Interviewer: The target is an HTH araC/xylS-type domain-containing protein from Budvicia aquatica: MLMICEHAITERDKNANVDDESIITIHTEIVSNLVGWINENLELPINISMIARKSGYSRWHFQRIFKHVTGQSLALYIRRQRLYKAAWELRHSRFNITDIAYKYQFDSQQSFWRAFRKEFSITPSMYRKIINYNKNS

The starting nanobody, numbered sequentially along its chain, is: QVKLQESGGGLVQPGESLTLSCAVSVRLSSGAFAGWYRQAPGKQREMVASIDGDGGTKYLDSVKGRFTVSRDNTKNTVKLQMNSLKPEDTAIYYCNAVLFRPGDAYDYWGQGTQVTVSS

Modelled complex:
Amino acid sequence: MLMICEHAITERDKNANVDDESIITIHTEIVSNLVGWINENLELPINISMIARKSGYSRWHFQRIFKHVTGQSLALYIRRQRLYKAAWELRHSRFNITDIAYKYQFDSQQSFWRAFRKEFSITPSMYRKIINYNKNS
Amino acid sequence: QVKLQESGGGLVQPGESLTLSCAVSVRLSSGAFAGWYRQAPGKQREMVASIDGDGGTKYLDSVKGRFTVSRDNTKNTVKLQMNSLKPEDTAIYYCNAVLFRPGDAYDYWGQGTQVTVSS
């Protein structure tokens, strides 16, 4: 694959320049389409290998592309989107917090609370309460 | 910092329509929620319509089929189309946005716009 000579240095220079507009555009389109699919499937288990297969890249390569385009790992992106949806349900429903956690594929209420607090610096139950305070202000 | 400004309120006859608009001073990201609440005299503020970053919506039961919430992320606006207005829709309408920032999730509120449907 790599030709070992001074052309290799030139090819590295060309590869550095090849991180330009055309490759970024292709990767952005692929990621954008898969983000759409991810956001429609947050309530179901998401298999990273299946997502990579849909992208046309290997599992390892796709995760690097995803992070380059979005600035975050695929796993973190999925977790964040699930937390946003959970926050929506805390705000707009009376469903038990445990049921919301399982709906969005958290293994337990405790893991959900930990992830929610880490992301938003507030517990799910306090988030539900503070909405009512802000609503009356 | 973050500011929400409502417009489009006014006095209308029953059965008429109004469009409320809310300008948000910062970009509405795909994770942000937005929507409309209302408060009639002597009553608690209630959610009327909400919209998430993917276009998912939630409506108060009494306005379903009459009201439509939408958002335009390029113009940073949130709109409420109110059709078939009834006297019981009379209230101050507040724009709301929930912005998720690293380490923070917080509500922002506009100052409200009056909608009056004559009886």

Designer: The structures and outcomes here all come from computational prediction, and no binding has been measured.

Interviewer: What does G31->N do in the binder's CDR1?

Designer: Predicted binding is stronger. Glycine has no side chain and only grazes the target's Y84, whereas asparagine rests against that helical tyrosine. A small side chain probably fills space that was empty. This variant becomes the reference, the best design so far, on which further substitutions are made.

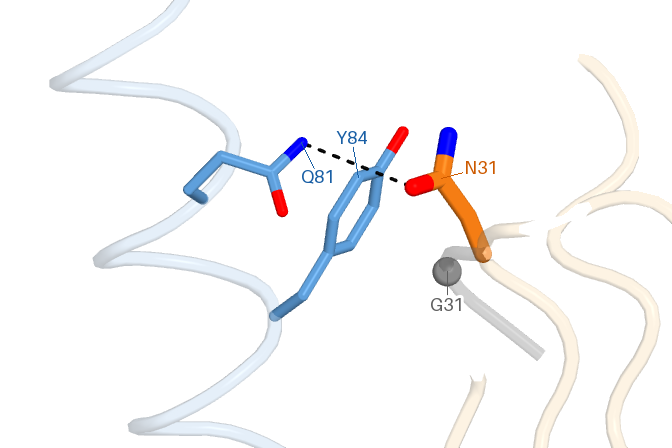
G31->N beside target Q81 and Y84, with the old side chain in gray, the new one in orange and target residues in blue. Here and below, any dashes link polar atoms that lie close in one sampled model; the text goes by what most predictions agree on, which may be fewer bonds.

Interviewer: How about D52->R, in CDR2?

Designer: It is predicted to be severely damaging. The binder's D52 forms a salt bridge with target K85 and lies against W88. With arginine, the model finds no convincing placement for the binder. A long, positive side chain next to a lysine would plausibly bring both repulsion and crowding. D52 stays.

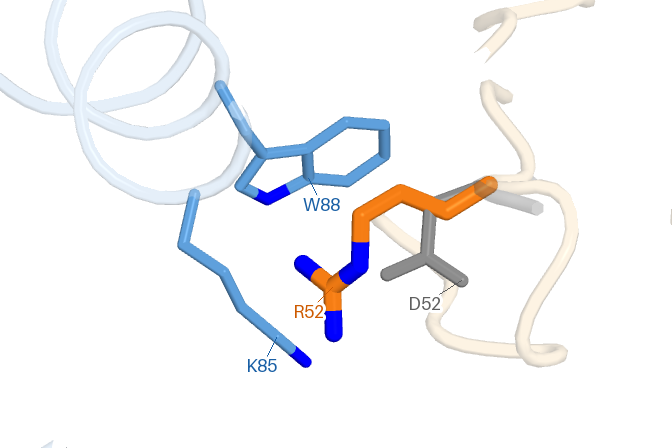
D52->R with target K85 and W88.

Interviewer: Moving to CDR3, what happens with G103->L?

Designer: The modelled interface deteriorates sharply. In the reference, the glycine skims target E119, F120 and S121, and the leucine variant has no dependable binding arrangement. The loop may pass too close to the target for a side chain, or need a backbone shape that favors glycine.

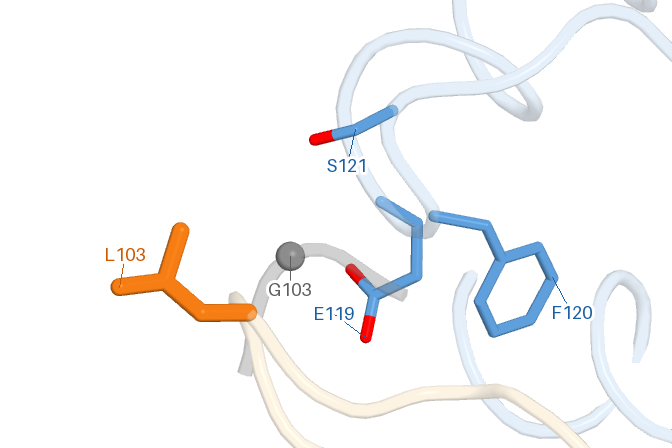
G103->L overlaid on the reference pose, with target E119, F120 and S121.

Interviewer: And an aromatic ring there, G103->F?

Designer: That is also expected to hurt badly. The light contact with target E119, F120 and S121 again gives way to an uncertain complex. One might imagine the ring pairing with F120, but a nearby aromatic is presumably no use if the loop cannot accommodate the bulk. The reference keeps its glycine.

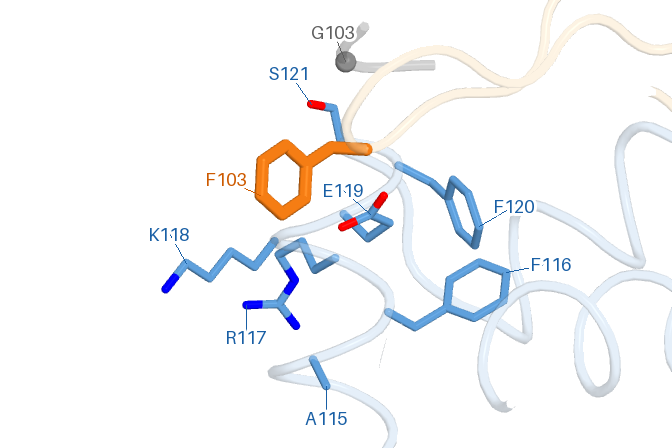
G103->F superimposed on the reference pose, with the target stretch from A115 to S121.

Interviewer: Back in CDR1, what about F33->M?

Designer: Predicted binding is much weaker. The binder's F33 sits against A87, W88 and R91 on a target helix, and with methionine the binder cannot be placed reliably. Both side chains are hydrophobic, so this patch seems to need the broad, rigid face of a ring, which a flexible chain cannot supply.

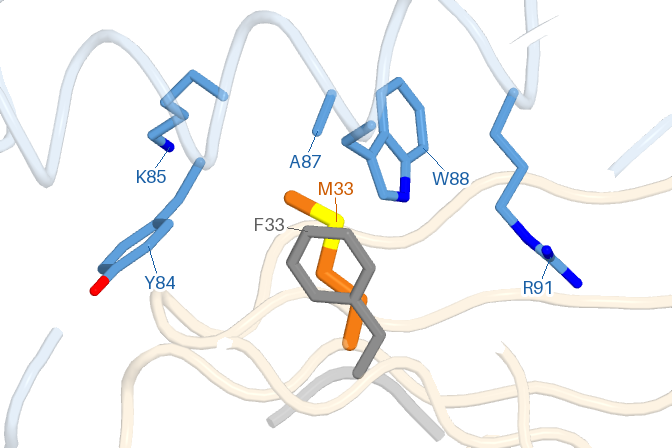
F33->M with target Y84, K85, A87, W88 and R91.

Interviewer: What comes of D107->R in CDR3?

Designer: It is predicted to be highly damaging. The aspartate makes a salt bridge with target R91, and the variant yields no trustworthy complex. The likely cause is that an attractive pair becomes two positive charges facing each other. D107 is retained.

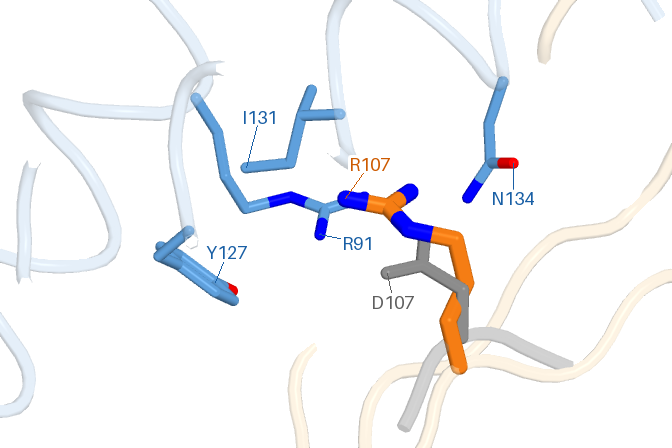
D107->R laid onto the reference pose, with target R91, Y127, I131 and N134.

Interviewer: How does F100->L, also in CDR3, compare?

Designer: The modelled interface improves. Phenylalanine contacts target Y84, A87 and F120, while leucine keeps Y84 and F120 but lets go of A87. Elsewhere, the binder's G103 gains a backbone-to-backbone hydrogen bond with target E119, and its Y106 comes to rest on target I122. A smaller hydrophobic side chain may let the rest of the loop settle more favorably. The reference now carries G31->N + F100->L.

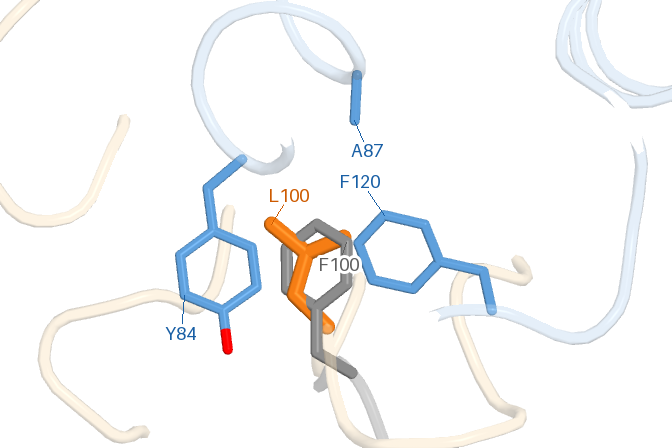
F100->L with target Y84, A87 and F120.

Interviewer: What about D104->S, further along that loop?

Designer: Predicted binding becomes far weaker. The aspartate only brushes target F120, yet with serine the model no longer settles on a credible complex. So faint a contact does not explain the loss. D104 might support the loop's shape, but that is conjecture. It stays in place.

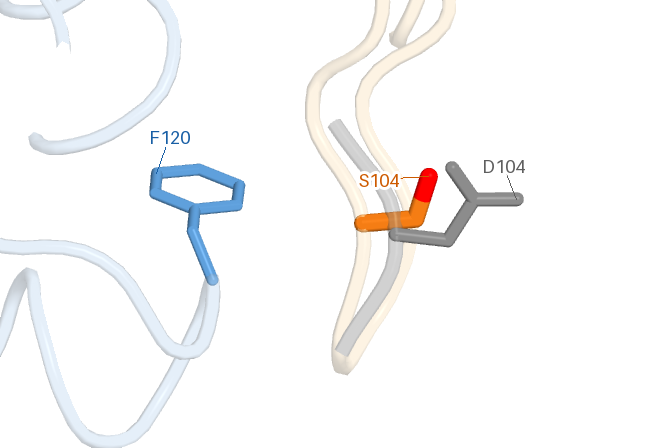
D104->S with target F120.

Interviewer: Returning to CDR1, what does F33->W do?

Designer: It is predicted to be strongly advantageous. Tryptophan keeps the phenylalanine's contacts with target A87, W88 and R91, and extends to H92 and Y127. Its larger ring system appears to cover this patch more fully, which fits the poor showing of methionine.

The surroundings adjust as well. The binder's P102 now meets target R80, its Y106 meets Y133, and its G103 backbone forms a new hydrogen bond to E119. Meanwhile, binder Q44 loses a hydrogen bond to target N136, L100 leaves F120, and D52 gives up its salt bridge with K85, so that bridge is evidently dispensable here. W33 joins N31 and L100 in the reference.

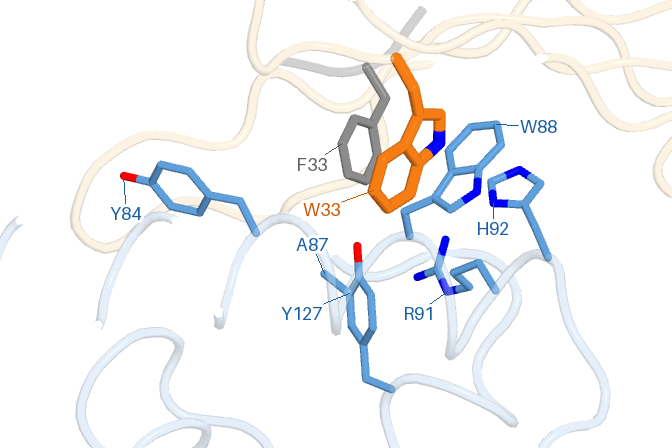
F33->W with target Y84, A87, W88, R91, H92 and Y127.

Interviewer: What is the effect of Y106->V in CDR3?

Designer: It is expected to hurt. The tyrosine lies along Y133, N134 and K135 in a target loop, whereas valine makes no lasting contact and the binder shifts position. Its L100 picks up target A87 and F120, and G103 trades its hydrogen bond to E119 for a backbone-to-backbone one. However, P102 loses target R80, and the A105 backbone loses a hydrogen bond to target Y127. Valine is probably too short to hold this edge of the interface, so Y106 remains.

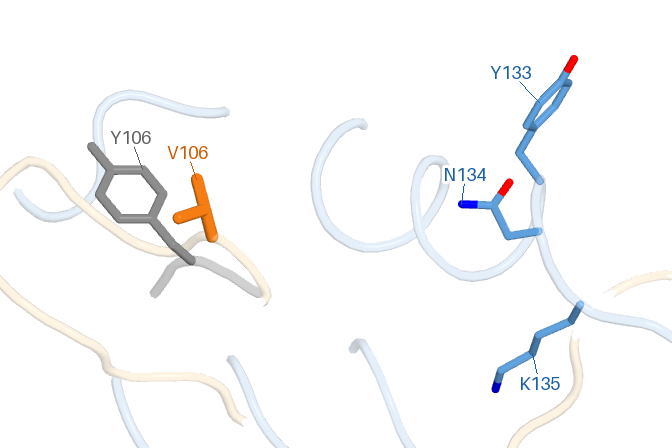
Y106->V with target Y133, N134 and K135.

Interviewer: And N31->I, in CDR1?

Designer: The modelled interface deteriorates badly. Asparagine rests on target Y84, but isoleucine leaves the binder without a well-defined position. Since asparagine does better than glycine and isoleucine does much worse than asparagine, simply adding bulk cannot be enough. Polarity may matter, or branching so near the backbone may not suit this loop.

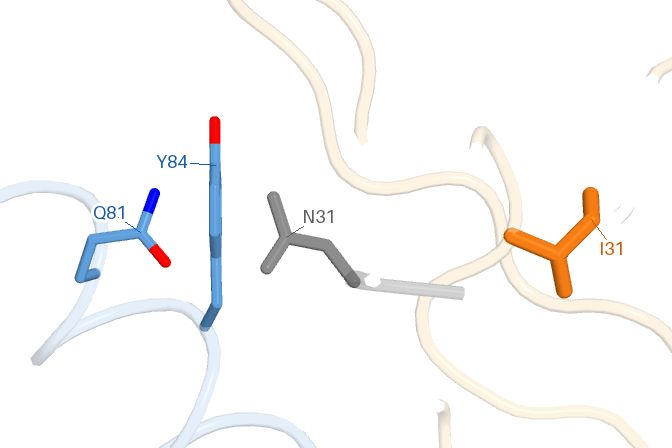
N31->I overlaid on the reference pose, with target Q81 and Y84.

Interviewer: How does R101->Y fare in CDR3?

Designer: Predicted binding is considerably weaker. Arginine and tyrosine both make only glancing contact with target Y84, E119 and F120. The binder's W33 does lose touch with target Y127, but the contacts hardly account for so large a decline. The reference keeps R101.

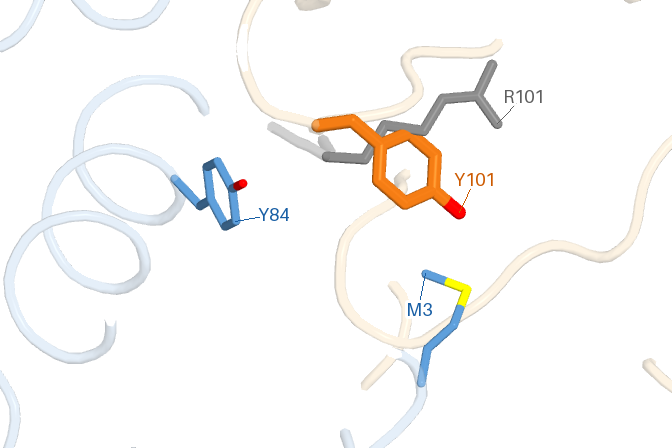
R101->Y with target M3 and Y84.

Interviewer: Next door, what about L100->P?

Designer: That substitution is expected to hurt a great deal. Leucine leans on target Y84, and with proline no reliable complex emerges. Proline has less reach, restricts the backbone and lacks an amide hydrogen, any of which could disturb how CDR3 meets the target.

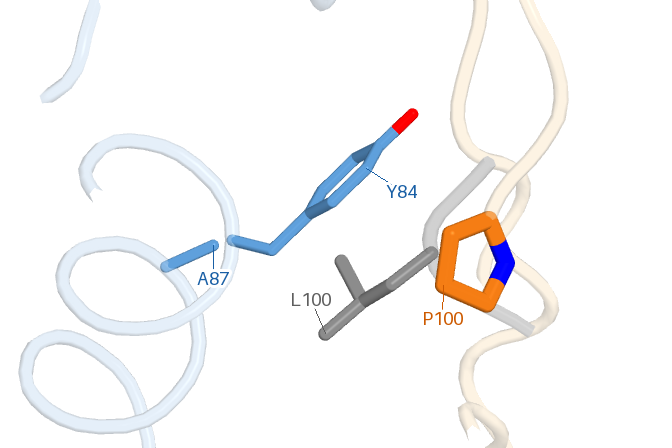
L100->P with target Y84 and A87.

Interviewer: What happens with a small side chain at 103, G103->S?

Designer: Predicted binding is weaker, though the drop is milder than those seen with leucine and phenylalanine. The glycine backbone hydrogen-bonds to target E119, while serine merely grazes that residue. The binder's W33 also loses target Y127, and D107 comes away from target N132. Even a small side chain seems to nudge the loop out of place.

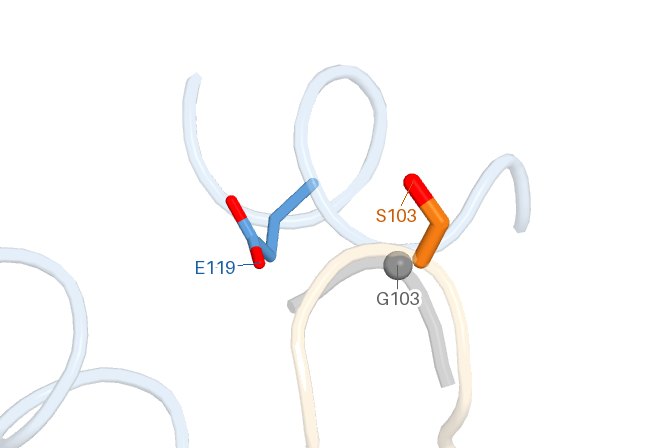
G103->S with target E119.

Interviewer: And G103->D?

Designer: The prediction is that it is very damaging. In place of the glycine's backbone hydrogen bond to target E119, there is no dependable arrangement at all. A negative charge beside that glutamate could add repulsion, but uncharged side chains also do poorly, so restricted space or backbone geometry is the likelier common cause. G103 stays.

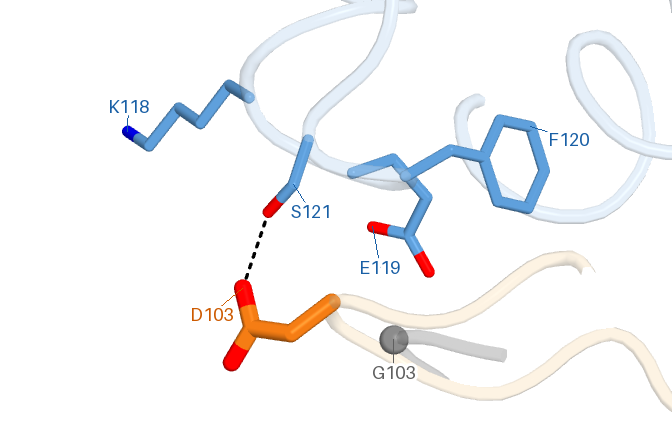
G103->D with target K118, E119, F120 and S121.

Interviewer: What does L100->Q do?

Designer: The modelled interface deteriorates greatly. Leucine contacts target Y84, whereas the glutamine variant cannot be positioned with any certainty. The two are broadly similar in size, which suggests that a polar amide is a poor match for the largely nonpolar surface around Y84, A87 and F120.

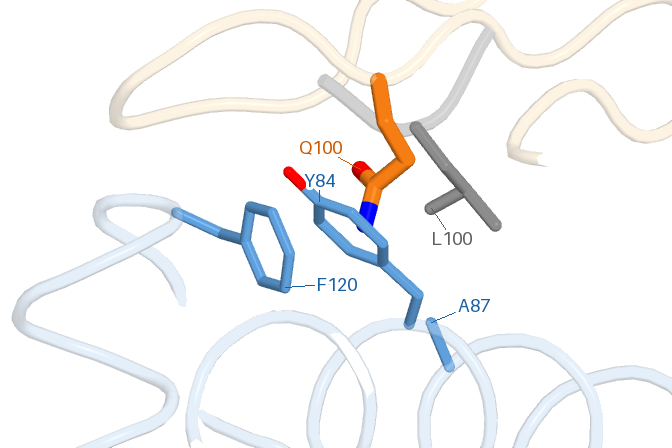
L100->Q superimposed on the reference pose, with target Y84, A87 and F120.

Interviewer: What if the original residue returns, L100->F, now that W33 is present?

Designer: Predicted binding is much weaker. Phenylalanine touches target A87 and F120 as well as the Y84 that leucine reaches, so the contacts alone do not explain the result. Leucine is preferred with either F33 or W33 in the binder. The ring may fit awkwardly near W33, which also contacts A87.

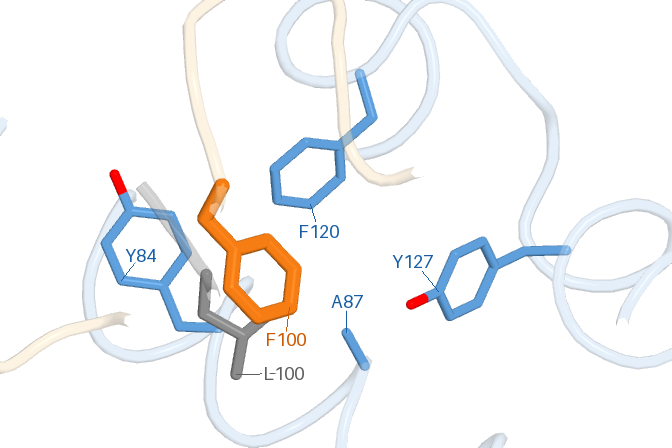
L100->F with target Y84, A87, F120 and Y127.

Interviewer: And with L100->W?

Designer: It is predicted to do heavy damage. Tryptophan keeps target Y84, adds a backbone hydrogen bond to it, and reaches A87 and F120. But the binder's G103 loses its hydrogen bond to target E119, and A105 loses both its hydrogen bond and its packing with target Y127. The large ring seems to gain local contact at the expense of the rest of CDR3. L100 is kept.

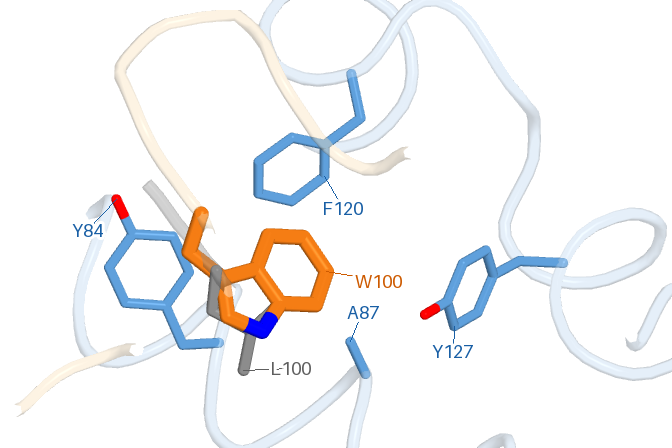
L100->W with target Y84, A87, F120 and Y127.

Interviewer: Which design comes out best overall?

Designer: The one with G31->N + F33->W + F100->L. Its predicted binding is far stronger than that of the starting nanobody, and its interface is modelled with confidence. Its sequence is: QVKLQESGGGLVQPGESLTLSCAVSVRLSSNAWAGWYRQAPGKQREMVASIDGDGGTKYLDSVKGRFTVSRDNTKNTVKLQMNSLKPEDTAIYYCNAVLLRPGDAYDYWGQGTQVTVSS

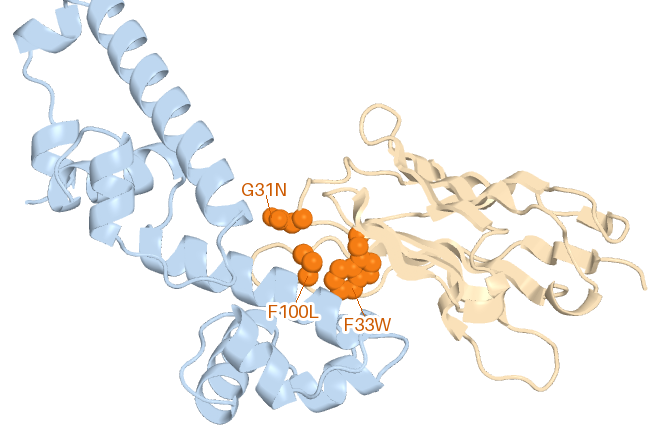
The whole final complex, with the target in pale blue, the binder in pale orange and the side chains that differ from the start as orange spheres.

Interviewer: What does this target want from a binder?

Designer: The predictions favor a large aromatic at binder position 33, with tryptophan covering target A87, W88, R91, H92 and Y127. Beside target Y84, they favor a small polar residue, asparagine, at 31 and a medium-sized aliphatic one, leucine, at 100. Glycine at 103 lets the backbone bond to target E119, tyrosine at 106 reaches the target's Y133 to K135 loop, and aspartate at 107 pairs with target R91.

Other modelled contacts, not probed by substitution, support these. Binder S50 and K58 meet target H92, D54 pairs with K85, P102 rests on R80, A105 lies against F120 and Y127, and framework W109 meets I131 and N132.

The predictions argue against arginine at 52 or 107, near the target's positive charges, and against methionine at 33, isoleucine at 31 and valine at 106. They also disfavor every side chain tried at 103, and aromatic rings, proline or glutamine at 100. R101 and D104 are best left alone despite their faint contacts. Extra contacts at one position appear worthwhile only when the rest of the binder still fits.